A binder for this Dabb family protein from Mycobacteriales has to recognize a surface of mixed chemistry. The site is largely helical, with an adjoining loop, and its aliphatic and aromatic side chains lie among carboxylates. The problem is to cover the nonpolar groups without stripping water from charges that get no partner in return.

Target: MIKHVVAFKFRSEISDLDQQYIFAALNSFPDDYPTMRNWTLAPNSSNRDDTMSHAFIVEFDTRADLDAYLTGAAHEKFVQEVWRPAVKTQIIVTLESVGSIADSE

Starting antibody Fv: VH: EVQLVESGGGLVKPGGSLRLSCAASGYSSKPFFMHWVRQAPGKGLEWIGYIFMYNGTTHYNEKFKTRFTISVDKAKNSAYLQMNSLRAEDTAVYYCTRYVPIFSPRFYWGQGTLVTVSS VL: DIQMTQSPSSLSASVGDRVTITCRASEDIYKYLAWYQQKPGKVPKLLIYDASTLETGVPSRFSGTGSGTDYTLTISSLQPEDVATYFCQQSFNTPVTFGQGTKLEIK

The predicted pose of the binder on its target:
Amino acid sequence: MIKHVVAFKFRSEISDLDQQYIFAALNSFPDDYPTMRNWTLAPNSSNRDDTMSHAFIVEFDTRADLDAYLTGAAHEKFVQEVWRPAVKTQIIVTLESVGSIADSE
Amino acid sequence: EVQLVESGGGLVKPGGSLRLSCAASGYSSKPFFMHWVRQAPGKGLEWIGYIFMYNGTTHYNEKFKTRFTISVDKAKNSAYLQMNSLRAEDTAVYYCTRYVPIFSPRFYWGQGTLVTVSS
Amino acid sequence: DIQMTQSPSSLSASVGDRVTITCRASEDIYKYLAWYQQKPGKVPKLLIYDASTLETGVPSRFSGTGSGTDYTLTISSLQPEDVATYFCQQSFNTPVTFGQGTKLEIK
Repeated sequence: MIKHVVAFKFRSEISDLDQQYIFAALNSFPDDYPTMRNWTLAPNSSNRDDTMSHAFIVEFDTRADLDAYLTGAAHEKFVQEVWRPAVKTQIIVTLESVGSIADSE
Repeated sequence: EVQLVESGGGLVKPGGSLRLSCAASGYSSKPFFMHWVRQAPGKGLEWIGYIFMYNGTTHYNEKFKTRFTISVDKAKNSAYLQMNSLRAEDTAVYYCTRYVPIFSPRFYWGQGTLVTVSS
Repeated sequence: DIQMTQSPSSLSASVGDRVTITCRASEDIYKYLAWYQQKPGKVPKLLIYDASTLETGVPSRFSGTGSGTDYTLTISSLQPEDVATYFCQQSFNTPVTFGQGTKLEIK
């Protein structure tokens, strides 16, 4: 099980219509990528750190499924034309379970 | 190229209701917003609200949100404007417009449909 | 809500004149500004979007400039077919709002 986490904040000059479009595009990804599991996009509600305003979290069964998403032409087009121009800052974390704790339930 | 066709305008008495339709052709698989805008005779343009065609999320100008409802039929690639408790000042040409954010941040306009509210 | 204050409300000029129409937003709209031309009984025609980008098929005598809160539409040499009402529009925040219009006439 691979967990992919992206926390981000939009640039201040990005309109609320453009932000809503980007949320909608992100929320359509599970329909476009059938290998995605447990998609979550949510605002950051932390009162300790507000550097990032939102995050999305998604799971894949295998690293190959994640890599196919990340290197696909549709993903690269979205990143170049939409994501990079709109996002001020982001943190990307990809997590793999280490096995022994997950096996014990 | 996207084409927008409004329909459902006509004459209605004060207090009545009317449902306008906006059919989009040249459908894209990408999400898009459909907006409603009106213009009273000899007056400026007034934004009513939008619907996000993919998931039905709406946002309204506060002026209209108690009387007007925007909805979508994704299968027909169509948006609707339900107008209730109509008044004389609601007489206007009603346009649907398609906003394409980021890629070509502009509005495509339909030709409009006239609504006349008169006794 | 972002108010759009357009001036002048009406304008009379001669063929060949340079014409300017201004639009002021009540707060920064980051160039999310469009200009429209509308003739009686017709749908608004997009002239300029993103404050300065000319729409396909629009004559090059039309241009837009501005940033922040202050925006200008310019017609470098007025033509008889430019008689119309002109509107600005901001789309940075909802509600989307429009200027009240400038009615342009030929002397």

HC and LC denote the binder's heavy and light chains, each numbered sequentially, and residues without either label are the target's. All structures and outcomes here come from computation, not from experiment. The starting design is the current lead until a variant displaces it.

The first variant is LC F92R/N93K, in CDR-L3. LC F92 lies against E13, I14 and S15 and shares a backbone hydrogen bond with D16, which LC N93 only grazes. The predicted change in binding is essentially nil. The arginine hydrogen-bonds to the backbone of S12, E13 and I14, and the lysine rests against D16. These polar contacts may just repay the loss of the ring. The edits are not kept.

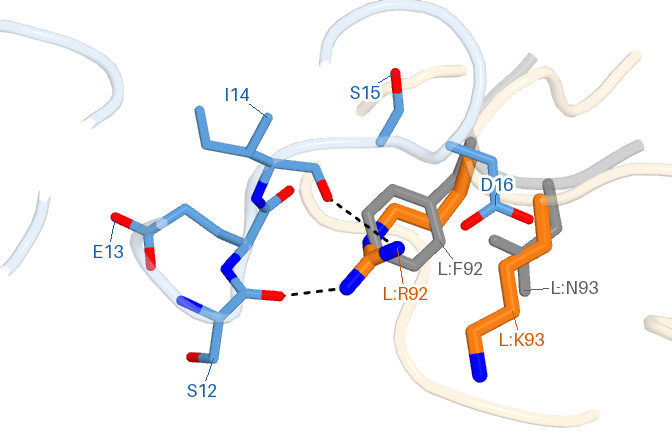
LC F92R/N93K beside S12 to D16, with old side chains in gray, new ones in orange and target residues in blue. These views use one predicted model apiece and draw its polar contacts as dashes; the text counts only contacts that most of the models share.

HC Y54F/LC F92V changes the same LC ring along with a CDR-H2 tyrosine that contacts S28. With these edits, binding would probably be compromised. The phenylalanine hardly reaches S28, and the valine keeps S15 and the backbone bond but gives up E13 and I14. Either loss could be responsible.

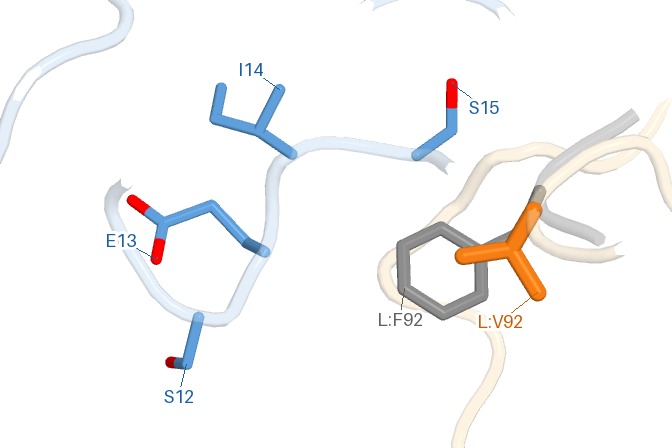
LC F92V with target residues S12 to S15.

HC F33V/LC F92K again replaces LC F92, now together with the CDR-H1 ring that covers Q20 and Y21. The model indicates impaired binding. The valine has no steady contact, and the lysine bonds to the backbone of S12 but leaves I14. LC T94 also loses a hydrogen bond to D16. One likely cost is that lysine engages less of the target loop than arginine does.

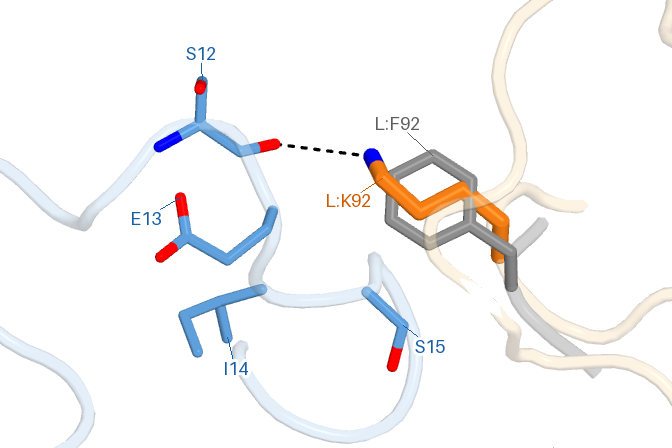
LC F92K with target residues S12 to S15.

In HC P101L/LC V96W, the proline of CDR-H3 starts against D18 and Y21, and the valine of CDR-L3 at the edge of L17. Upon these edits, the complex is predicted to form far less readily. The leucine retains the proline's partners and the tryptophan reaches L17, so the contacts do not explain the drop. Crowding or a loss of loop rigidity is possible.

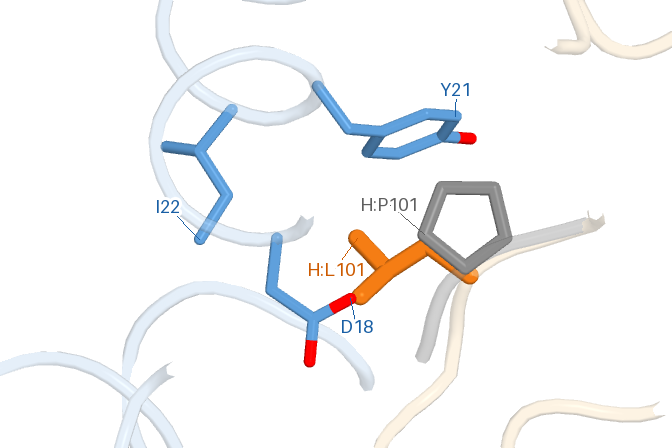
HC P101L with D18, Y21 and I22.

HC I102M/LC F92S pairs another edit of LC F92 with one at a CDR-H3 isoleucine touching D18, Y21 and I22. The modelled complex is less tight than that of the current lead. Methionine keeps those contacts and adds V82, whereas serine preserves only the backbone bond to D16. Uncovering the target loop is the more evident liability.

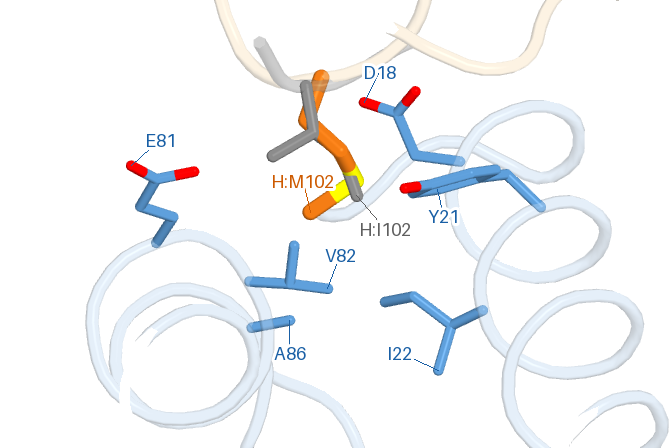
HC I102M with D18, Y21, I22 and the E81, V82 and A86 patch.

HC F33Y/I102N alters the ring over Q20 and Y21 and the isoleucine beside D18, Y21 and I22. Predicted affinity turns out about the same. The tyrosine meets L17 and hydrogen-bonds to the backbone of L17 and Y21. The asparagine makes almost no contact, but HC F103 picks up D18 and I22, so gains and losses may cancel. The current lead stays.

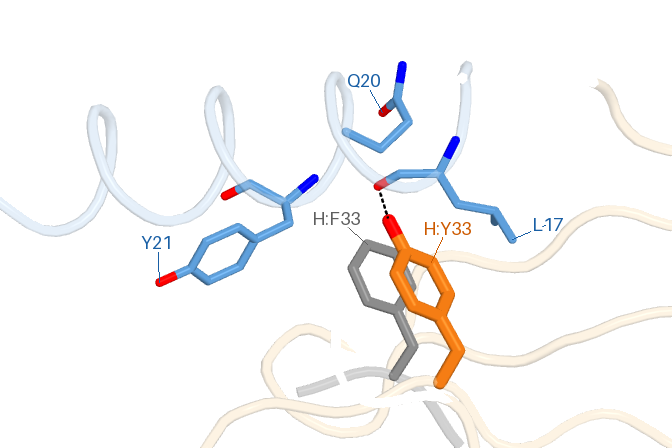
HC F33Y with L17, Q20 and Y21.

HC F33V/F52D removes the ring over Q20 and Y21 and a CDR-H2 ring resting on A24. The computed effect on binding is negligible, and the edits are not adopted. The valine again lacks a steady partner, and the aspartate only brushes Q20 and A24. The contacts do not explain this tolerance, but it cautions against blaming HC F33V alone for the earlier decline.

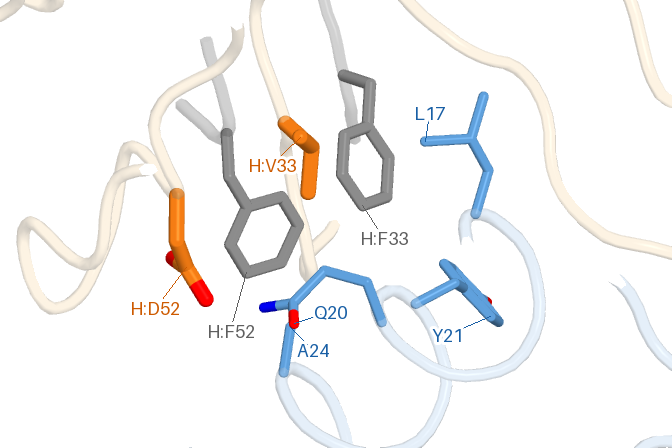
HC F33V/F52D with L17, Q20, Y21 and A24.

HC P31I/F103E replaces a CDR-H1 proline touching Y21 and a CDR-H3 phenylalanine touching E81 and V82. If both edits were made, binding would probably improve. The isoleucine spans Y21, A24 and A25, and neighboring HC K30 gains a salt bridge to D32, while the glutamate has no steady contact. Wider nonpolar coverage and the new ion pair are plausible reasons, although neither edit is tested alone. This variant becomes the current lead.

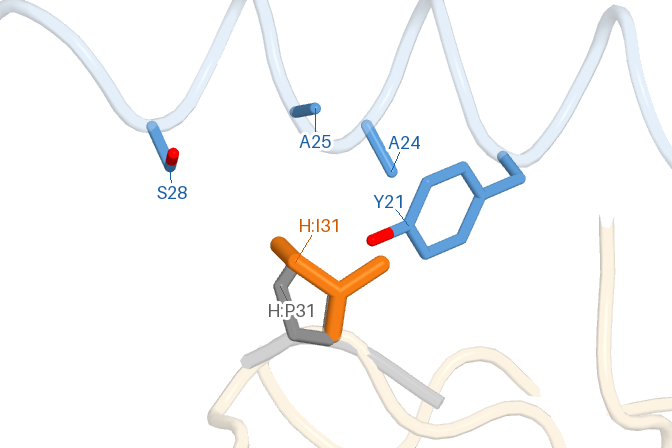
HC P31I with Y21, A24, A25 and S28.

HC K30N/LC Y30N changes the lysine paired with D32 and a CDR-L1 tyrosine lying against E13. The model reports weaker binding. The LC asparagine still touches E13, but the salt bridge disappears and HC I31 loses Y21 and A24. This suggests that the lysine helps seat CDR-H1 on the helix.

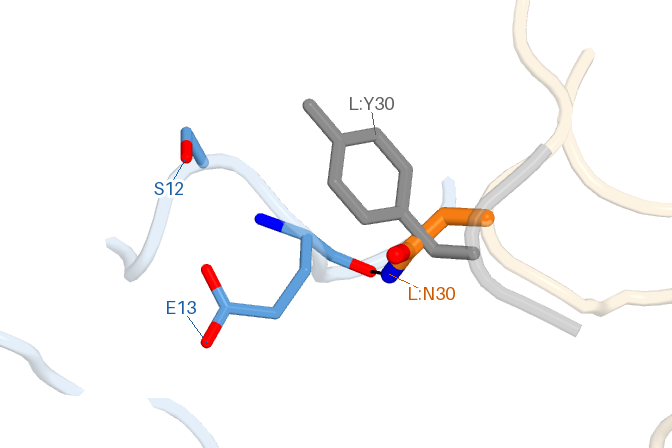
LC Y30N with S12 and E13.

In HC F52L/I102F, the outgoing phenylalanine touches A24, and the isoleucine contacts D18, Y21 and I22, with a backbone hydrogen bond to D18. The complex is expected to form more readily after these edits. The leucine reaches both Q20 and A24. The new ring keeps the isoleucine's neighbors and extends to V82 and A86, while HC Y54 returns to S28, a contact lost with HC P31I/F103E. Fuller nonpolar packing apparently outweighs the hydrogen bonds to D18 lost here and at HC Y99. Both edits are carried forward into the current lead.

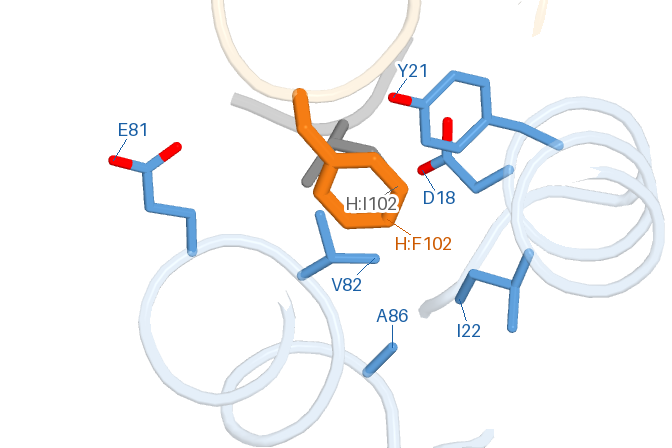
HC I102F with D18, Y21, I22 and the E81, V82 and A86 patch.

HC F107L/LC Y30W edits a CDR-H3 ring that skims L17 and the tyrosine against E13. This variant is predicted to bind less tightly than the current lead. Tryptophan gains nothing beyond E13, leucine has no steady contact, and LC T94 loses its packing against D16 and L17. HC F107 may support the surrounding loops more than its faint target contact implies.

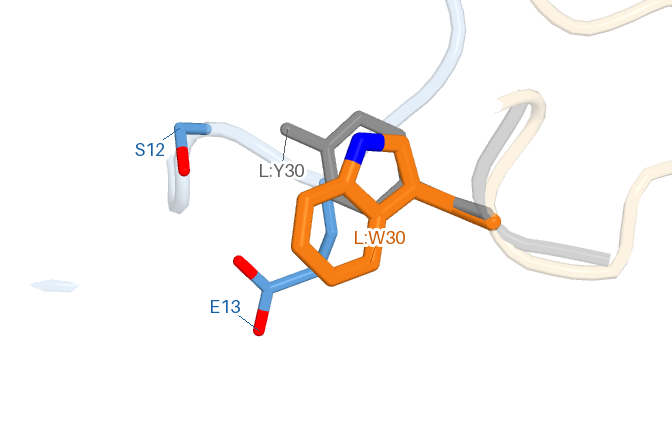
LC Y30W with S12 and E13.

Next is HC F33W/Y54N. In the current lead, HC F33 covers L17, Q20 and Y21, and HC Y54 touches S28 and hydrogen-bonds to D31. Computed affinity comes out lower. Tryptophan trades L17 for A24, and asparagine loses both of the tyrosine's partners. It is probably too short to reach this end of the site.

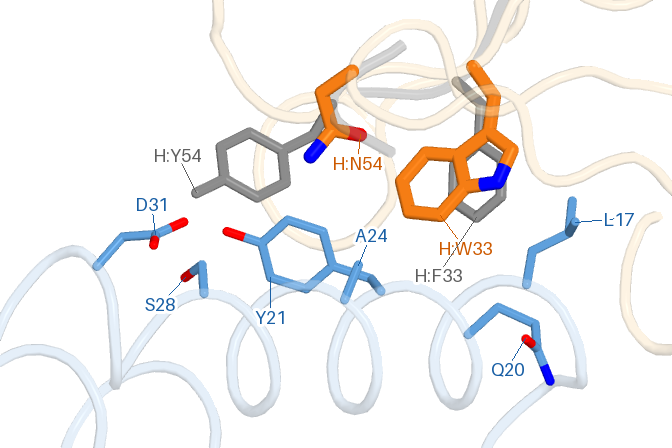
HC F33W/Y54N with L17, Q20, Y21, A24, S28 and D31.

HC Y50V/N55Y changes a CDR-H2 tyrosine set against L17 and an asparagine just within reach of A24. The predicted change is a decrease in binding. The new tyrosine contacts A24 and N27, but the valine nearly loses L17, and HC H35 and HC Y99 lose it too. Added contact at the rim seems a poor exchange for opening the pocket around this leucine.

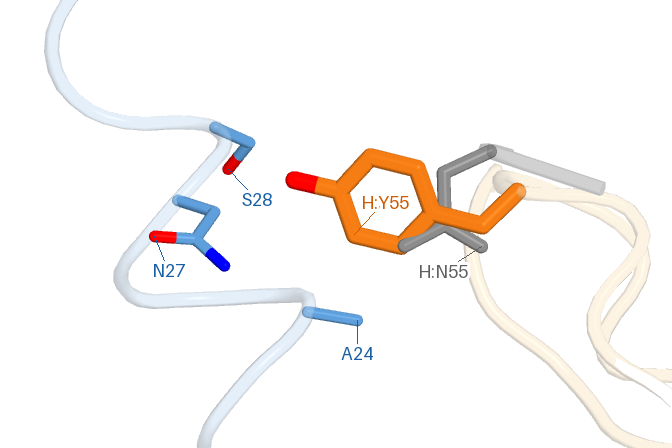
HC N55Y with A24, N27 and S28.

HC K30L/Y50W revisits the lysine paired with D32 and the tyrosine against L17. Binding would probably suffer from these edits. Tryptophan holds L17 and adds Q20, but leucine cannot form the salt bridge, and HC I31 slips off A24. The resemblance to HC K30N points to the missing charge, though the larger ring may also contribute.

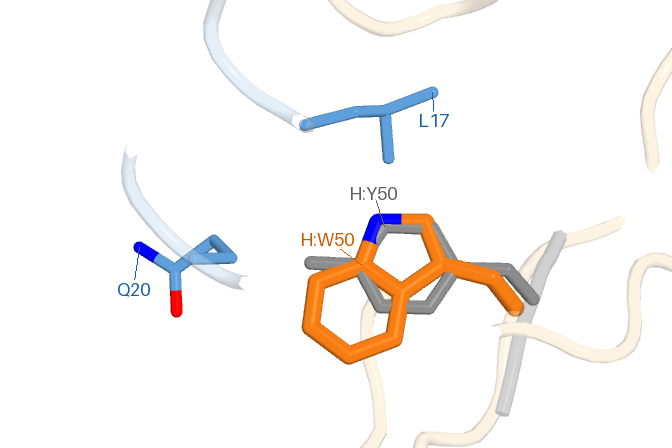
HC Y50W with L17 and Q20.

HC P101G/LC Y30V shrinks the proline against D18 and Y21 and the tyrosine against E13. The model again gives impaired binding. Valine maintains contact with E13, while glycine leaves Y21 and scarcely touches D18. HC Y99 regains its hydrogen bond to D18, but HC F33 loses L17. Since the leucine variant also fares poorly, proline may be valuable for shaping CDR-H3.

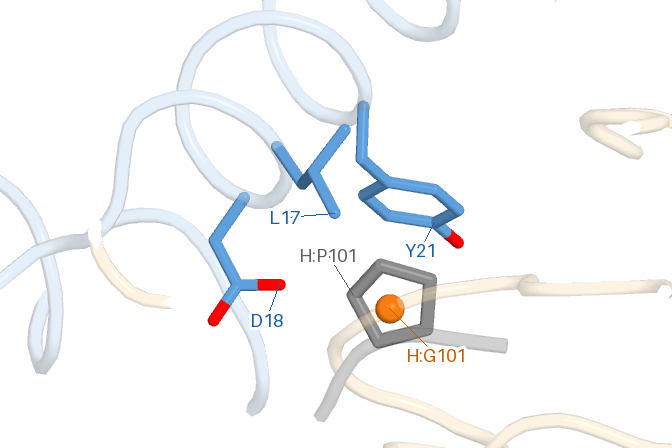
HC P101G with L17, D18 and Y21.

The best design overall is HC P31I/F52L/I102F/F103E with the LC unchanged. It has a confidently modelled interface and is predicted to bind far better than the starting design.

Final sequence: VH: EVQLVESGGGLVKPGGSLRLSCAASGYSSKIFFMHWVRQAPGKGLEWIGYILMYNGTTHYNEKFKTRFTISVDKAKNSAYLQMNSLRAEDTAVYYCTRYVPFESPRFYWGQGTLVTVSS VL: DIQMTQSPSSLSASVGDRVTITCRASEDIYKYLAWYQQKPGKVPKLLIYDASTLETGVPSRFSGTGSGTDYTLTISSLQPEDVATYFCQQSFNTPVTFGQGTKLEIK

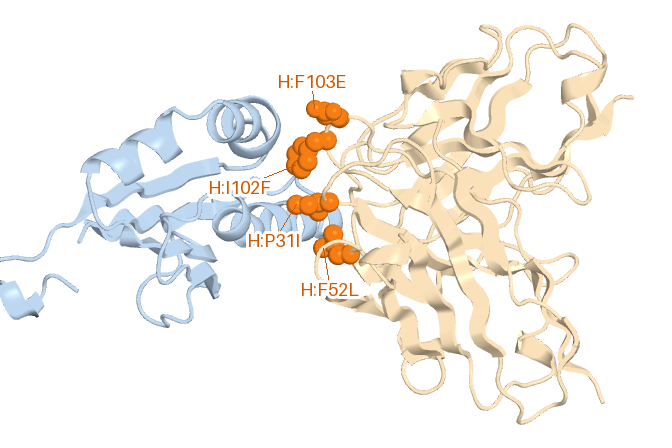
The final complex, with the target in pale blue, the binder in pale orange and side chains that differ from the start as orange spheres.

The predictions favor broad nonpolar coverage of the helical face, with polar partners toward its ends. L17 is enclosed by the rings of HC F33, H35, Y50 and Y99. Aliphatic side chains at HC 31 and 52 suit the stretch from Q20 to A25, and phenylalanine at HC 102, next to proline at HC 101, links Y21 and I22 to V82 and A86. At one end, D32 favors lysine at HC 30, and S28 and D31 favor tyrosine at HC 54. At the other, LC Y32 and T94 supply hydrogen bonds to D18 and D16, LC Y30 is best left against E13, and LC 92 needs a large side chain along the loop, either phenylalanine or, alongside LC K93, arginine.

Because the edits come in pairs, these assignments remain inferences. With that caution, the predictions argue against removing the HC 30 charge, replacing the HC 101 proline, or putting small residues at HC 50, HC 54 or LC 92. They also discourage adding bulk merely to gain contacts, since every variant that introduces a tryptophan is predicted to bind less well.